# Minibinder variants against an Austwickia polyketide cyclase / dehydrase

The target was a polyketide cyclase / dehydrase and lipid transport protein from Austwickia.

Target sequence: MIDETFIDAPPHRLAALFRDPRNVANAWPHVQATVTRDRGVQGAVWSVSGAMTGEFEVWIEPYWDGAIVHHYVRASTAQRPAPLERAHVRRWKRFVTAVKDTLEPPRRSWSFEGGQSERPLIEPE

Starting binder sequence: SEEEYAEELLRALERIIKDFEERGLDSPLTISSYNSAVGAYEALREKNDLDETISALMELEDNFSGHKQVEEAMDLAEELWKERNR

Here is the predicted structure of the unmutated complex.
Amino acid sequence: MIDETFIDAPPHRLAALFRDPRNVANAWPHVQATVTRDRGVQGAVWSVSGAMTGEFEVWIEPYWDGAIVHHYVRASTAQRPAPLERAHVRRWKRFVTAVKDTLEPPRRSWSFEGGQSERPLIEPE
Amino acid sequence: SEEEYAEELLRALERIIKDFEERGLDSPLTISSYNSAVGAYEALREKNDLDETISALMELEDNFSGHKQVEEAMDLAEELWKERNR
């Protein structure tokens, strides 16, 4: 497992995003991914080839008023694995965070968060 | 009042802690978030240390932003913080 992200959205909306091949291609531009198991609202498993060879998985776990999106990688590479894994994790987290930002209202800020409350000319609006 | 906000925050944290316990603690996200919730609860109840409480709550919120119960706990922490920093 390489990432878990809570998204306050219905699991079926999340599953629909991962069924769209264009979103899959955007999430994983370094591999060719083909669905090998479609688990519906619970996610899917892909066979992958390219920079990595093996399997990627997304599991959508209903939790609280949303879901935890789990991403698993069971793949090998001829390249140096540590830099490739870090790049994949960063790319995945960017993608899943963009999904979260699309489906959720903007994150609130709180008064006890420092720094950003030091711009009073911007805040009085 | 300050006491009312503190009691409400403790109750909100108890609900969050119970929900994690009922789900199970079998993943890095849920383990770290459970520990943050317990840390916030203990910081407030045992030490009355709001700075430590807020620090732990911010970790929990980073992991579960958007969840209504976590947002409620953050709102209560803000009201308590405002009362103590008047």

All structures and outcomes here were predicted by computation and judged at the binding interface, and none was measured.

Mutant 1. With binder Leu29 changed to Thr and Phe64 to Lys, affinity was estimated to be far lower than that of the starting design. Leu29, in helix 2, had lain against target Glu4 and Ile68, and the loop residue Phe64 against target Phe6, Tyr63, Trp64 and Ile68. The mutant could not be placed reliably on the target. A charged lysine probably suited that hydrophobic cluster poorly, though either mutation could have contributed.

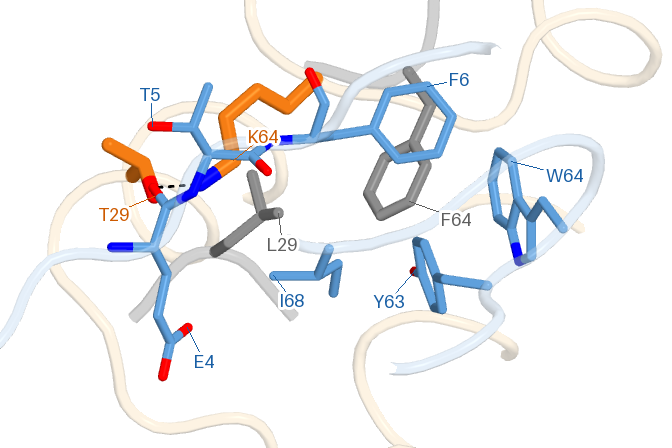
Phe64 to Lys and Leu29 to Thr, with old side chains gray, new ones orange, and target residues including Glu4, Phe6, Tyr63 and Trp64 blue. Only one of the repeated predictions is pictured each time, with dashes for its possible hydrogen bonds; only those that persist from model to model count as bonds in the text.

Mutant 2. Modelling indicated that Leu29 to Ile with Ala77 to Glu greatly weakened the interface. Ala77, in helix 4, had only grazed target Phe112. No dependable binding arrangement emerged, so contacts could not show whether the branched isoleucine or the new charge near an aromatic ring was responsible.

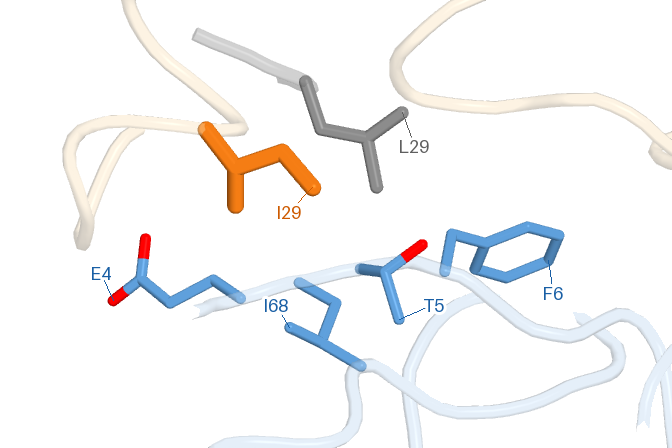
Leu29 to Ile beside target Glu4, Thr5, Phe6 and Ile68.

Mutant 3. Computed against the starting design, Met74 to Leu was about neutral for binding and was not kept. Both side chains reached from helix 4 to target Trp110 and Phe112, suggesting that either aliphatic residue could serve this aromatic pair.

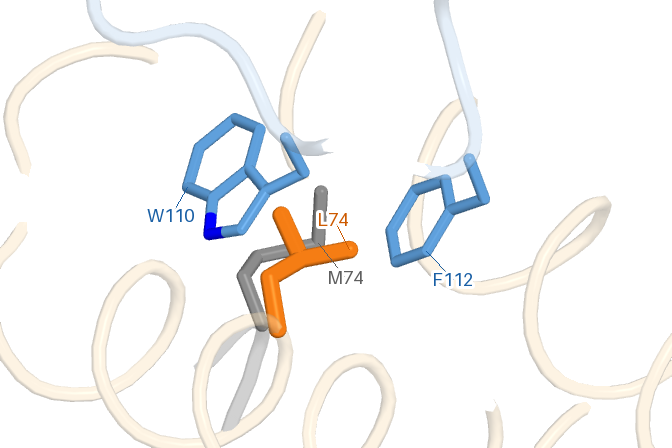
Met74 to Leu beside target Trp110 and Phe112.

Mutant 4. Carrying Asp19 to Ile and Phe64 to Ile, the binder was predicted to be much weaker than the starting design. In helix 1, Ile19 still touched target Trp64 but lacked aspartate's hydrogen bond to it. Ile64 retained target Phe6 and Trp64 but lost Tyr63 and Ile68, perhaps being too small to span the cluster. The salt bridge from binder Arg23 to target Glu61 also disappeared.

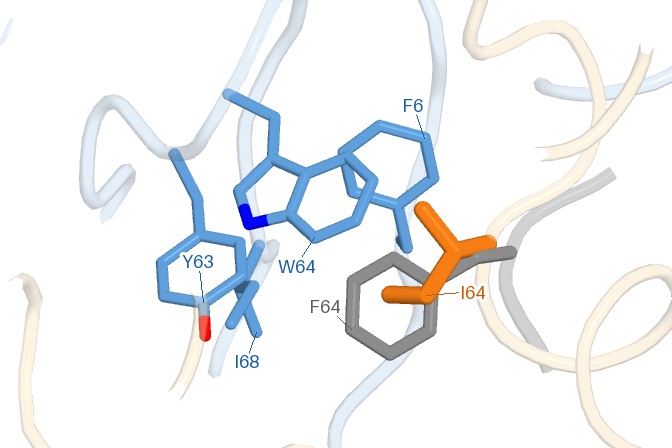
Phe64 to Ile among target Phe6, Tyr63, Trp64 and Ile68.

Mutant 5. With Asp51 to Glu and Lys68 to Ser, predicted affinity appeared higher, and this became the best design so far. Position 51, in helix 3, made no lasting target contact with either side chain. In helix 4, Lys68 had only brushed target Asp8 and Asp65, whereas Ser68 hydrogen-bonded to Asp65 through both backbone and side chain. Binder Ala77 and Trp81 also gained contacts with target Phe112. Neither mutation could be credited alone.

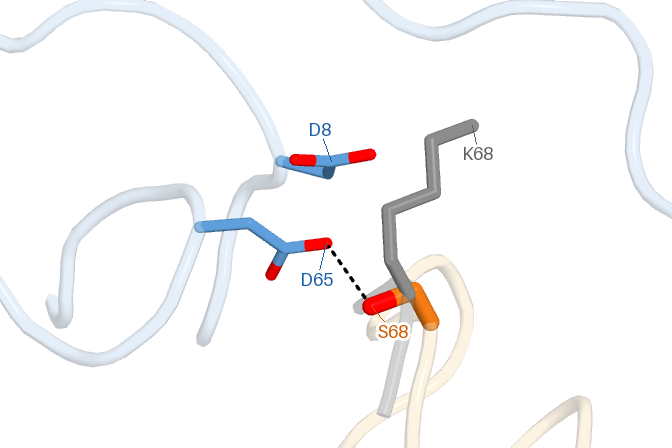
Lys68 to Ser near target Asp8 and Asp65.

Mutant 6. Affinity after Asp75 to Trp and Ala77 to Val was estimated to be lower than that of the best design so far. Asp75, in helix 4, had formed a salt bridge with target Arg108 and a hydrogen bond with Trp110. Tryptophan exchanged these for packing against target Trp110 and Pro120, plausibly a poor trade. Val77 touched target Phe112, as alanine had.

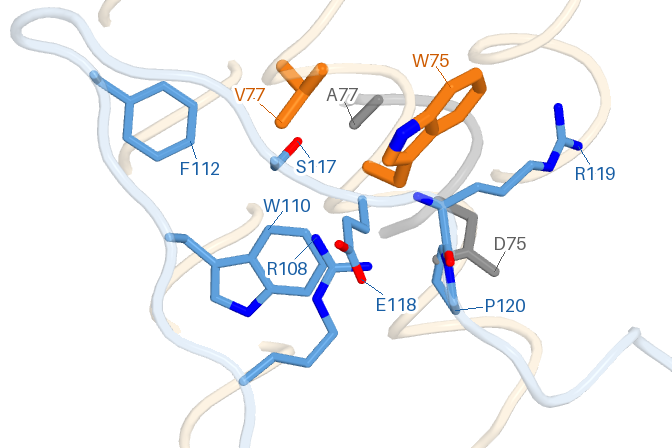
Asp75 to Trp and Ala77 to Val with target Arg108, Trp110, Phe112 and Pro120.

Mutant 7. In the model, His67 to Ser strengthened the interface, and it was carried forward. This loop position rested on target Phe6 and Trp64 both before and after. Binder Asp19 gained a backbone hydrogen bond to target Tyr63 and binder Val70 met target Trp64, although Ser68 lost its side-chain bond to target Asp65. The smaller residue may have let its neighbours settle closer to the aromatic cluster.

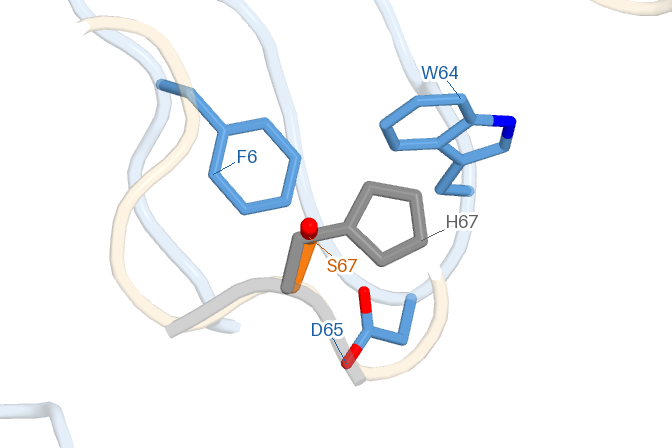
His67 to Ser beside target Phe6, Trp64 and Asp65.

Mutant 8. The computed effect of Arg23 to Lys, relative to the best design so far, was strongly negative for binding. Lysine kept this helix 1 position against target Tyr63 but lost the salt bridge to target Glu61. Positive charge alone was apparently insufficient without arginine's longer reach and broad guanidinium group.

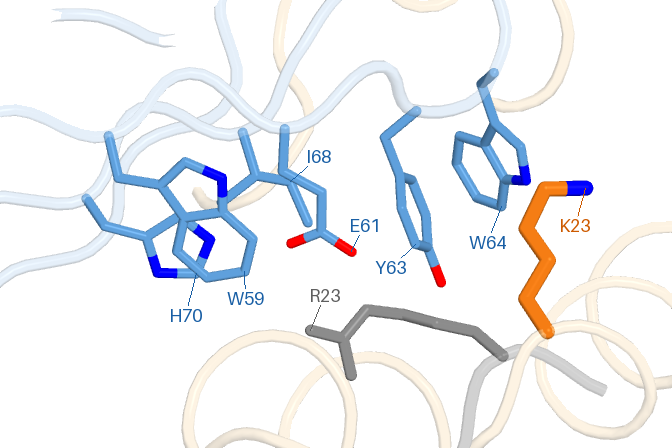
Arg23 to Lys with target Trp59, Glu61, Tyr63 and Trp64.

Mutant 9. Carrying Leu29 to Arg and Gly66 to His, the binder was expected to be weaker than the best design so far. Arg29 lost the backbone hydrogen bond to target Glu4 and brought its charge near target Lys93, a possible repulsion. In the loop, where glycine had made little contact, His66 met target Asp8, Glu104 and Pro105 and hydrogen-bonded to the Pro105 backbone.

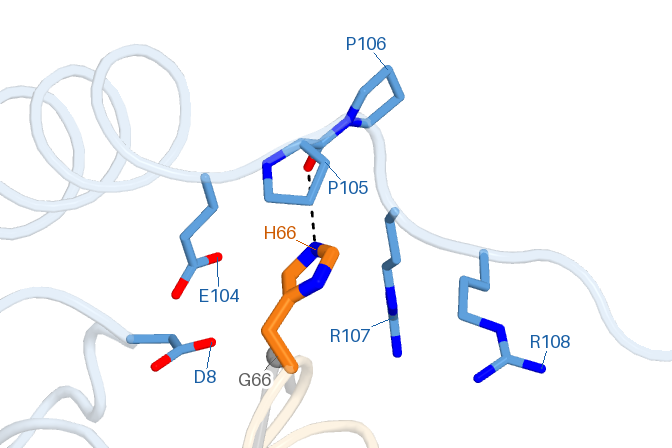
Gly66 to His near target Asp8, Glu104 and Pro105.

Mutant 10. With Thr30 to Val and Met58 to Lys, modelled affinity appeared higher than that of the best design so far, and both were kept. Position 30, in helix 2, still only skimmed target Ile68, and position 58, in helix 3, still leaned on target Phe112. The contacts did not explain the gain.

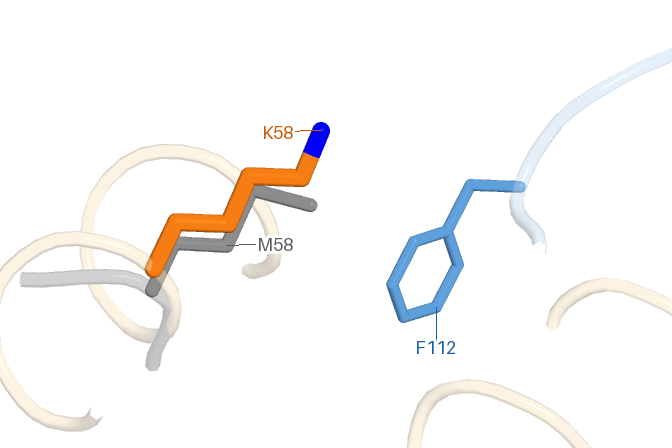
Met58 to Lys beside target Phe112.

Mutant 11. With binder Glu61 changed to Tyr and Met74 to Trp, estimated affinity was far below that of the best design so far. In helix 3, Tyr61 replaced a salt bridge to target Arg107 with a hydrogen bond. Both mutated positions lost target Trp110, although Trp74 kept Phe112. The bulky rings may have shifted the binder, since helix 1 also lost polar links to target Glu61, Tyr63 and Trp64.

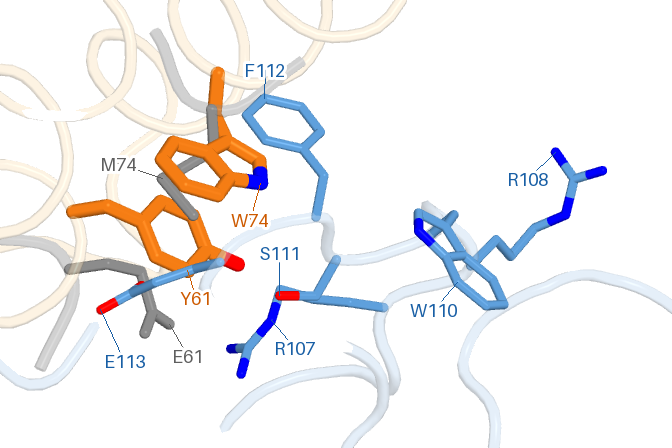
Met74 to Trp and Glu61 to Tyr with target Arg107, Trp110 and Phe112.

Mutant 12. Modelling indicated that Glu71 to Met weakened the interface. Methionine preserved this helix 4 position's packing against target Arg108 and Trp110 but could not form glutamate's salt bridge with Arg108. Binder Asp62 also lost its bridge to target Arg107. Negative charge therefore seemed valuable opposite these arginines.

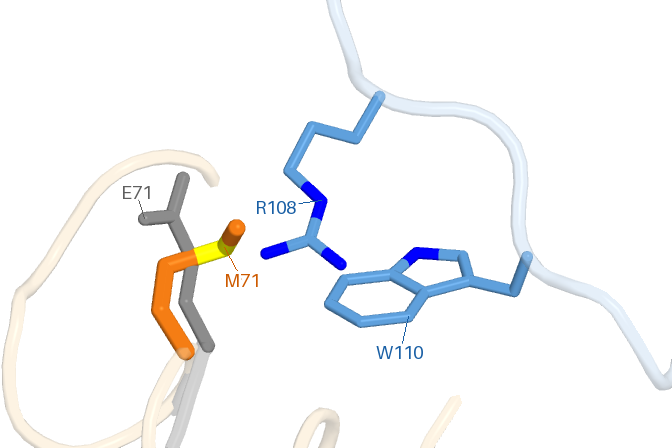
Glu71 to Met beside target Arg108 and Trp110.

Mutant 13. Computed against the best design so far, Ile54 to Val with Glu71 to Trp was negative for binding. Val54, in helix 3, stayed on target Phe112. Trp71, like methionine, kept the packing without the salt bridge to target Arg108, and binder Glu61 and Asp62 both lost their bridges to target Arg107. This fitted a preference for an acid at position 71, though valine may have contributed.

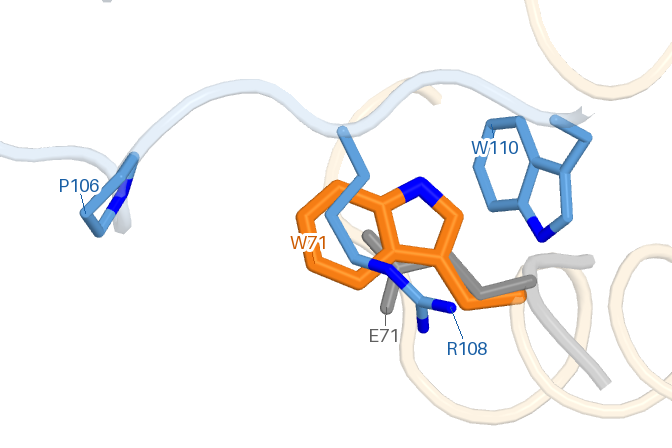
Glu71 to Trp near target Pro106, Arg108 and Trp110.

Mutant 14. Carrying Asp19 to Trp and Phe64 to Leu, the binder was predicted to be much weaker than the best design so far. Trp19 lay against target Tyr63 and Trp64 without aspartate's hydrogen bonds to them. Leu64 touched only target Phe6, leaving the rest of the cluster. As in mutant 4, the costs of removing the acid and the ring could not be separated.

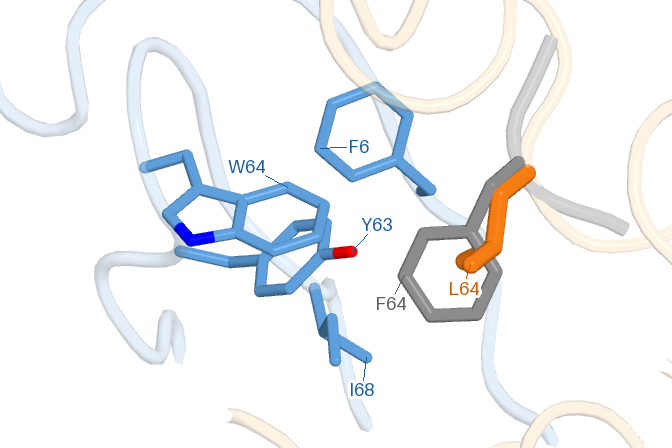
Phe64 to Leu among target Phe6, Tyr63, Trp64 and Ile68.

Mutant 15. After Ser68 to Lys, predicted affinity seemed about the same as that of the best design so far, and serine stayed. The restored lysine gave up the backbone hydrogen bond to target Asp65 and hardly reached that residue. The bond was apparently dispensable in this background, which cautioned against attributing mutant 5's gain to it.

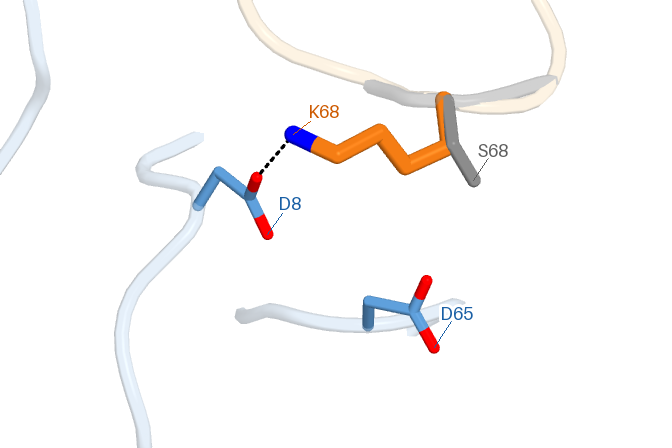
Ser68 to Lys near target Asp8 and Asp65.

Mutant 16. Affinity with Leu29 to Arg alone was estimated to be lower than that of the best design so far. Arginine kept leucine's contacts with target Glu4 and added a hydrogen bond to its backbone, while distant binder Trp81 lost its hold on target Glu113. Local contacts did not explain the decline, but this mutation could have accounted for mutant 9's result.

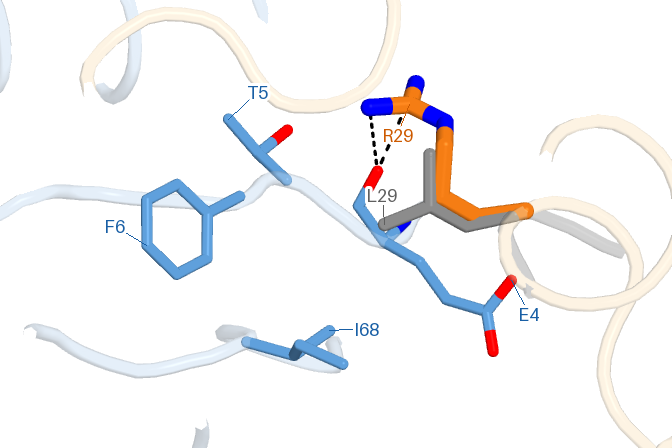
Leu29 to Arg beside target Glu4, Thr5, Phe6 and Ile68.

Mutant 17. In the model, Ser27 to Glu with Glu78 to Leu weakened the interface. The loop residue Ser27 had hydrogen-bonded to target Glu4, whereas glutamate placed a probably repulsive charge near target Glu4 and Glu61. In helix 4, Leu78 stayed against target Trp110 and Phe112 but lost the hydrogen bond to the Ser111 backbone.

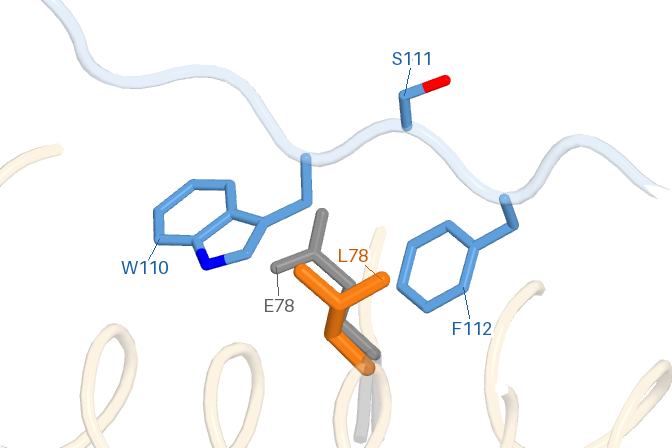
Glu78 to Leu beside target Trp110, Ser111 and Phe112.

Mutant 18. The computed outcome of changing binder Arg23 to Gly and Glu61 to Asn was negative for binding. Each mutation removed a salt bridge, to target Glu61 and Arg107 respectively, and either loss could have mattered. Gly23 scarcely reached target Tyr63, while Asn61 still touched target Trp110.

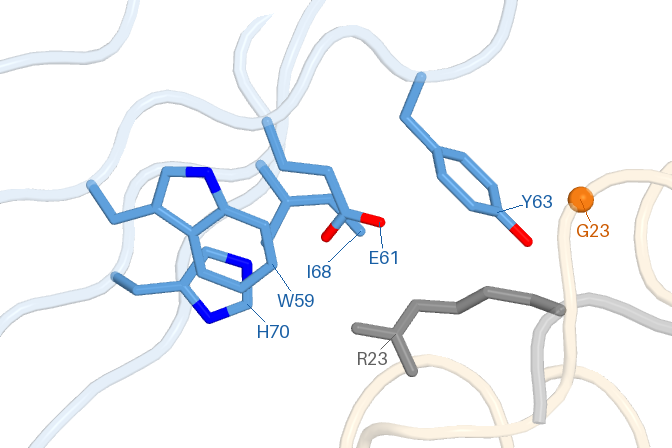
Arg23 to Gly with target Trp59, Glu61 and Tyr63.

Mutant 19. Carrying Gly66 to Arg and Gln69 to Lys, the binder was expected to be about as strong as the best design so far, and neither mutation was kept. Unlike glycine, Arg66 spread across target Asp8, Glu104, Pro105, Arg107 and Arg108 and hydrogen-bonded to the Pro106 backbone. Position 69, in helix 4, remained on target Trp64. The added contact brought no net predicted benefit.

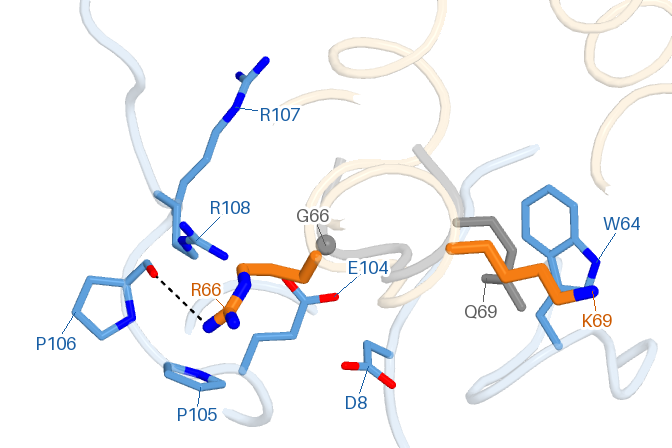
Gly66 to Arg and Gln69 to Lys with target Asp8, Trp64 and Glu104 through Arg108.

The best design overall was mutant 10, predicted to bind far better than the start. It carried Thr30 to Val, Asp51 to Glu, Met58 to Lys, His67 to Ser and Lys68 to Ser.

Final binder sequence: SEEEYAEELLRALERIIKDFEERGLDSPLVISSYNSAVGAYEALREKNDLEETISALKELEDNFSGSSQVEEAMDLAEELWKERNR

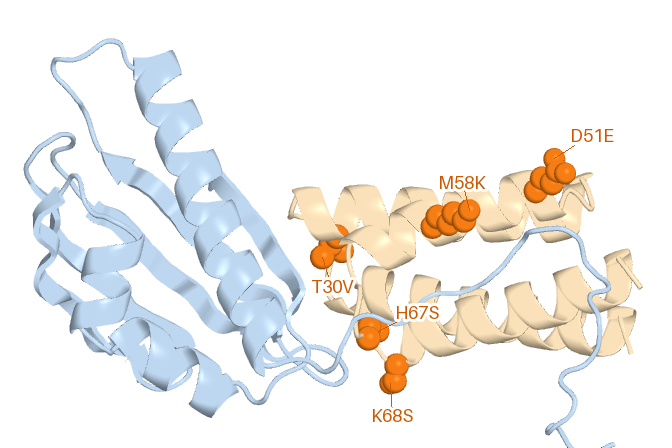
The final complex, with the target pale blue, the binder pale orange and side chains that differ from the start as orange spheres.

The predictions favored a binder covering two aromatic patches, each bordered by polar links. Around target Phe6, Tyr63 and Trp64, they favored phenylalanine at binder position 64, a small serine at 67, a hydrogen-bonding aspartate at 19, and arginine at 23 to reach target Glu61. Binder Ser27 and Leu29 were preferred beside target Glu4. Around target Trp110 and Phe112, they favored methionine or leucine at binder position 74, with Glu78 and Trp81 bonding to the target backbone and acids at 61, 62, 71 and 75 facing target Arg107 and Arg108.

On the binder, the predictions disfavored lysine at 23, arginine at 29 and methionine at 71 individually. Paired mutations argued less directly against replacing the ring at 64, putting an acid at 27, or trading salt bridges and hydrogen bonds for hydrophobic bulk. Positions 66, 68 and 69 tolerated basic side chains without predicted gain.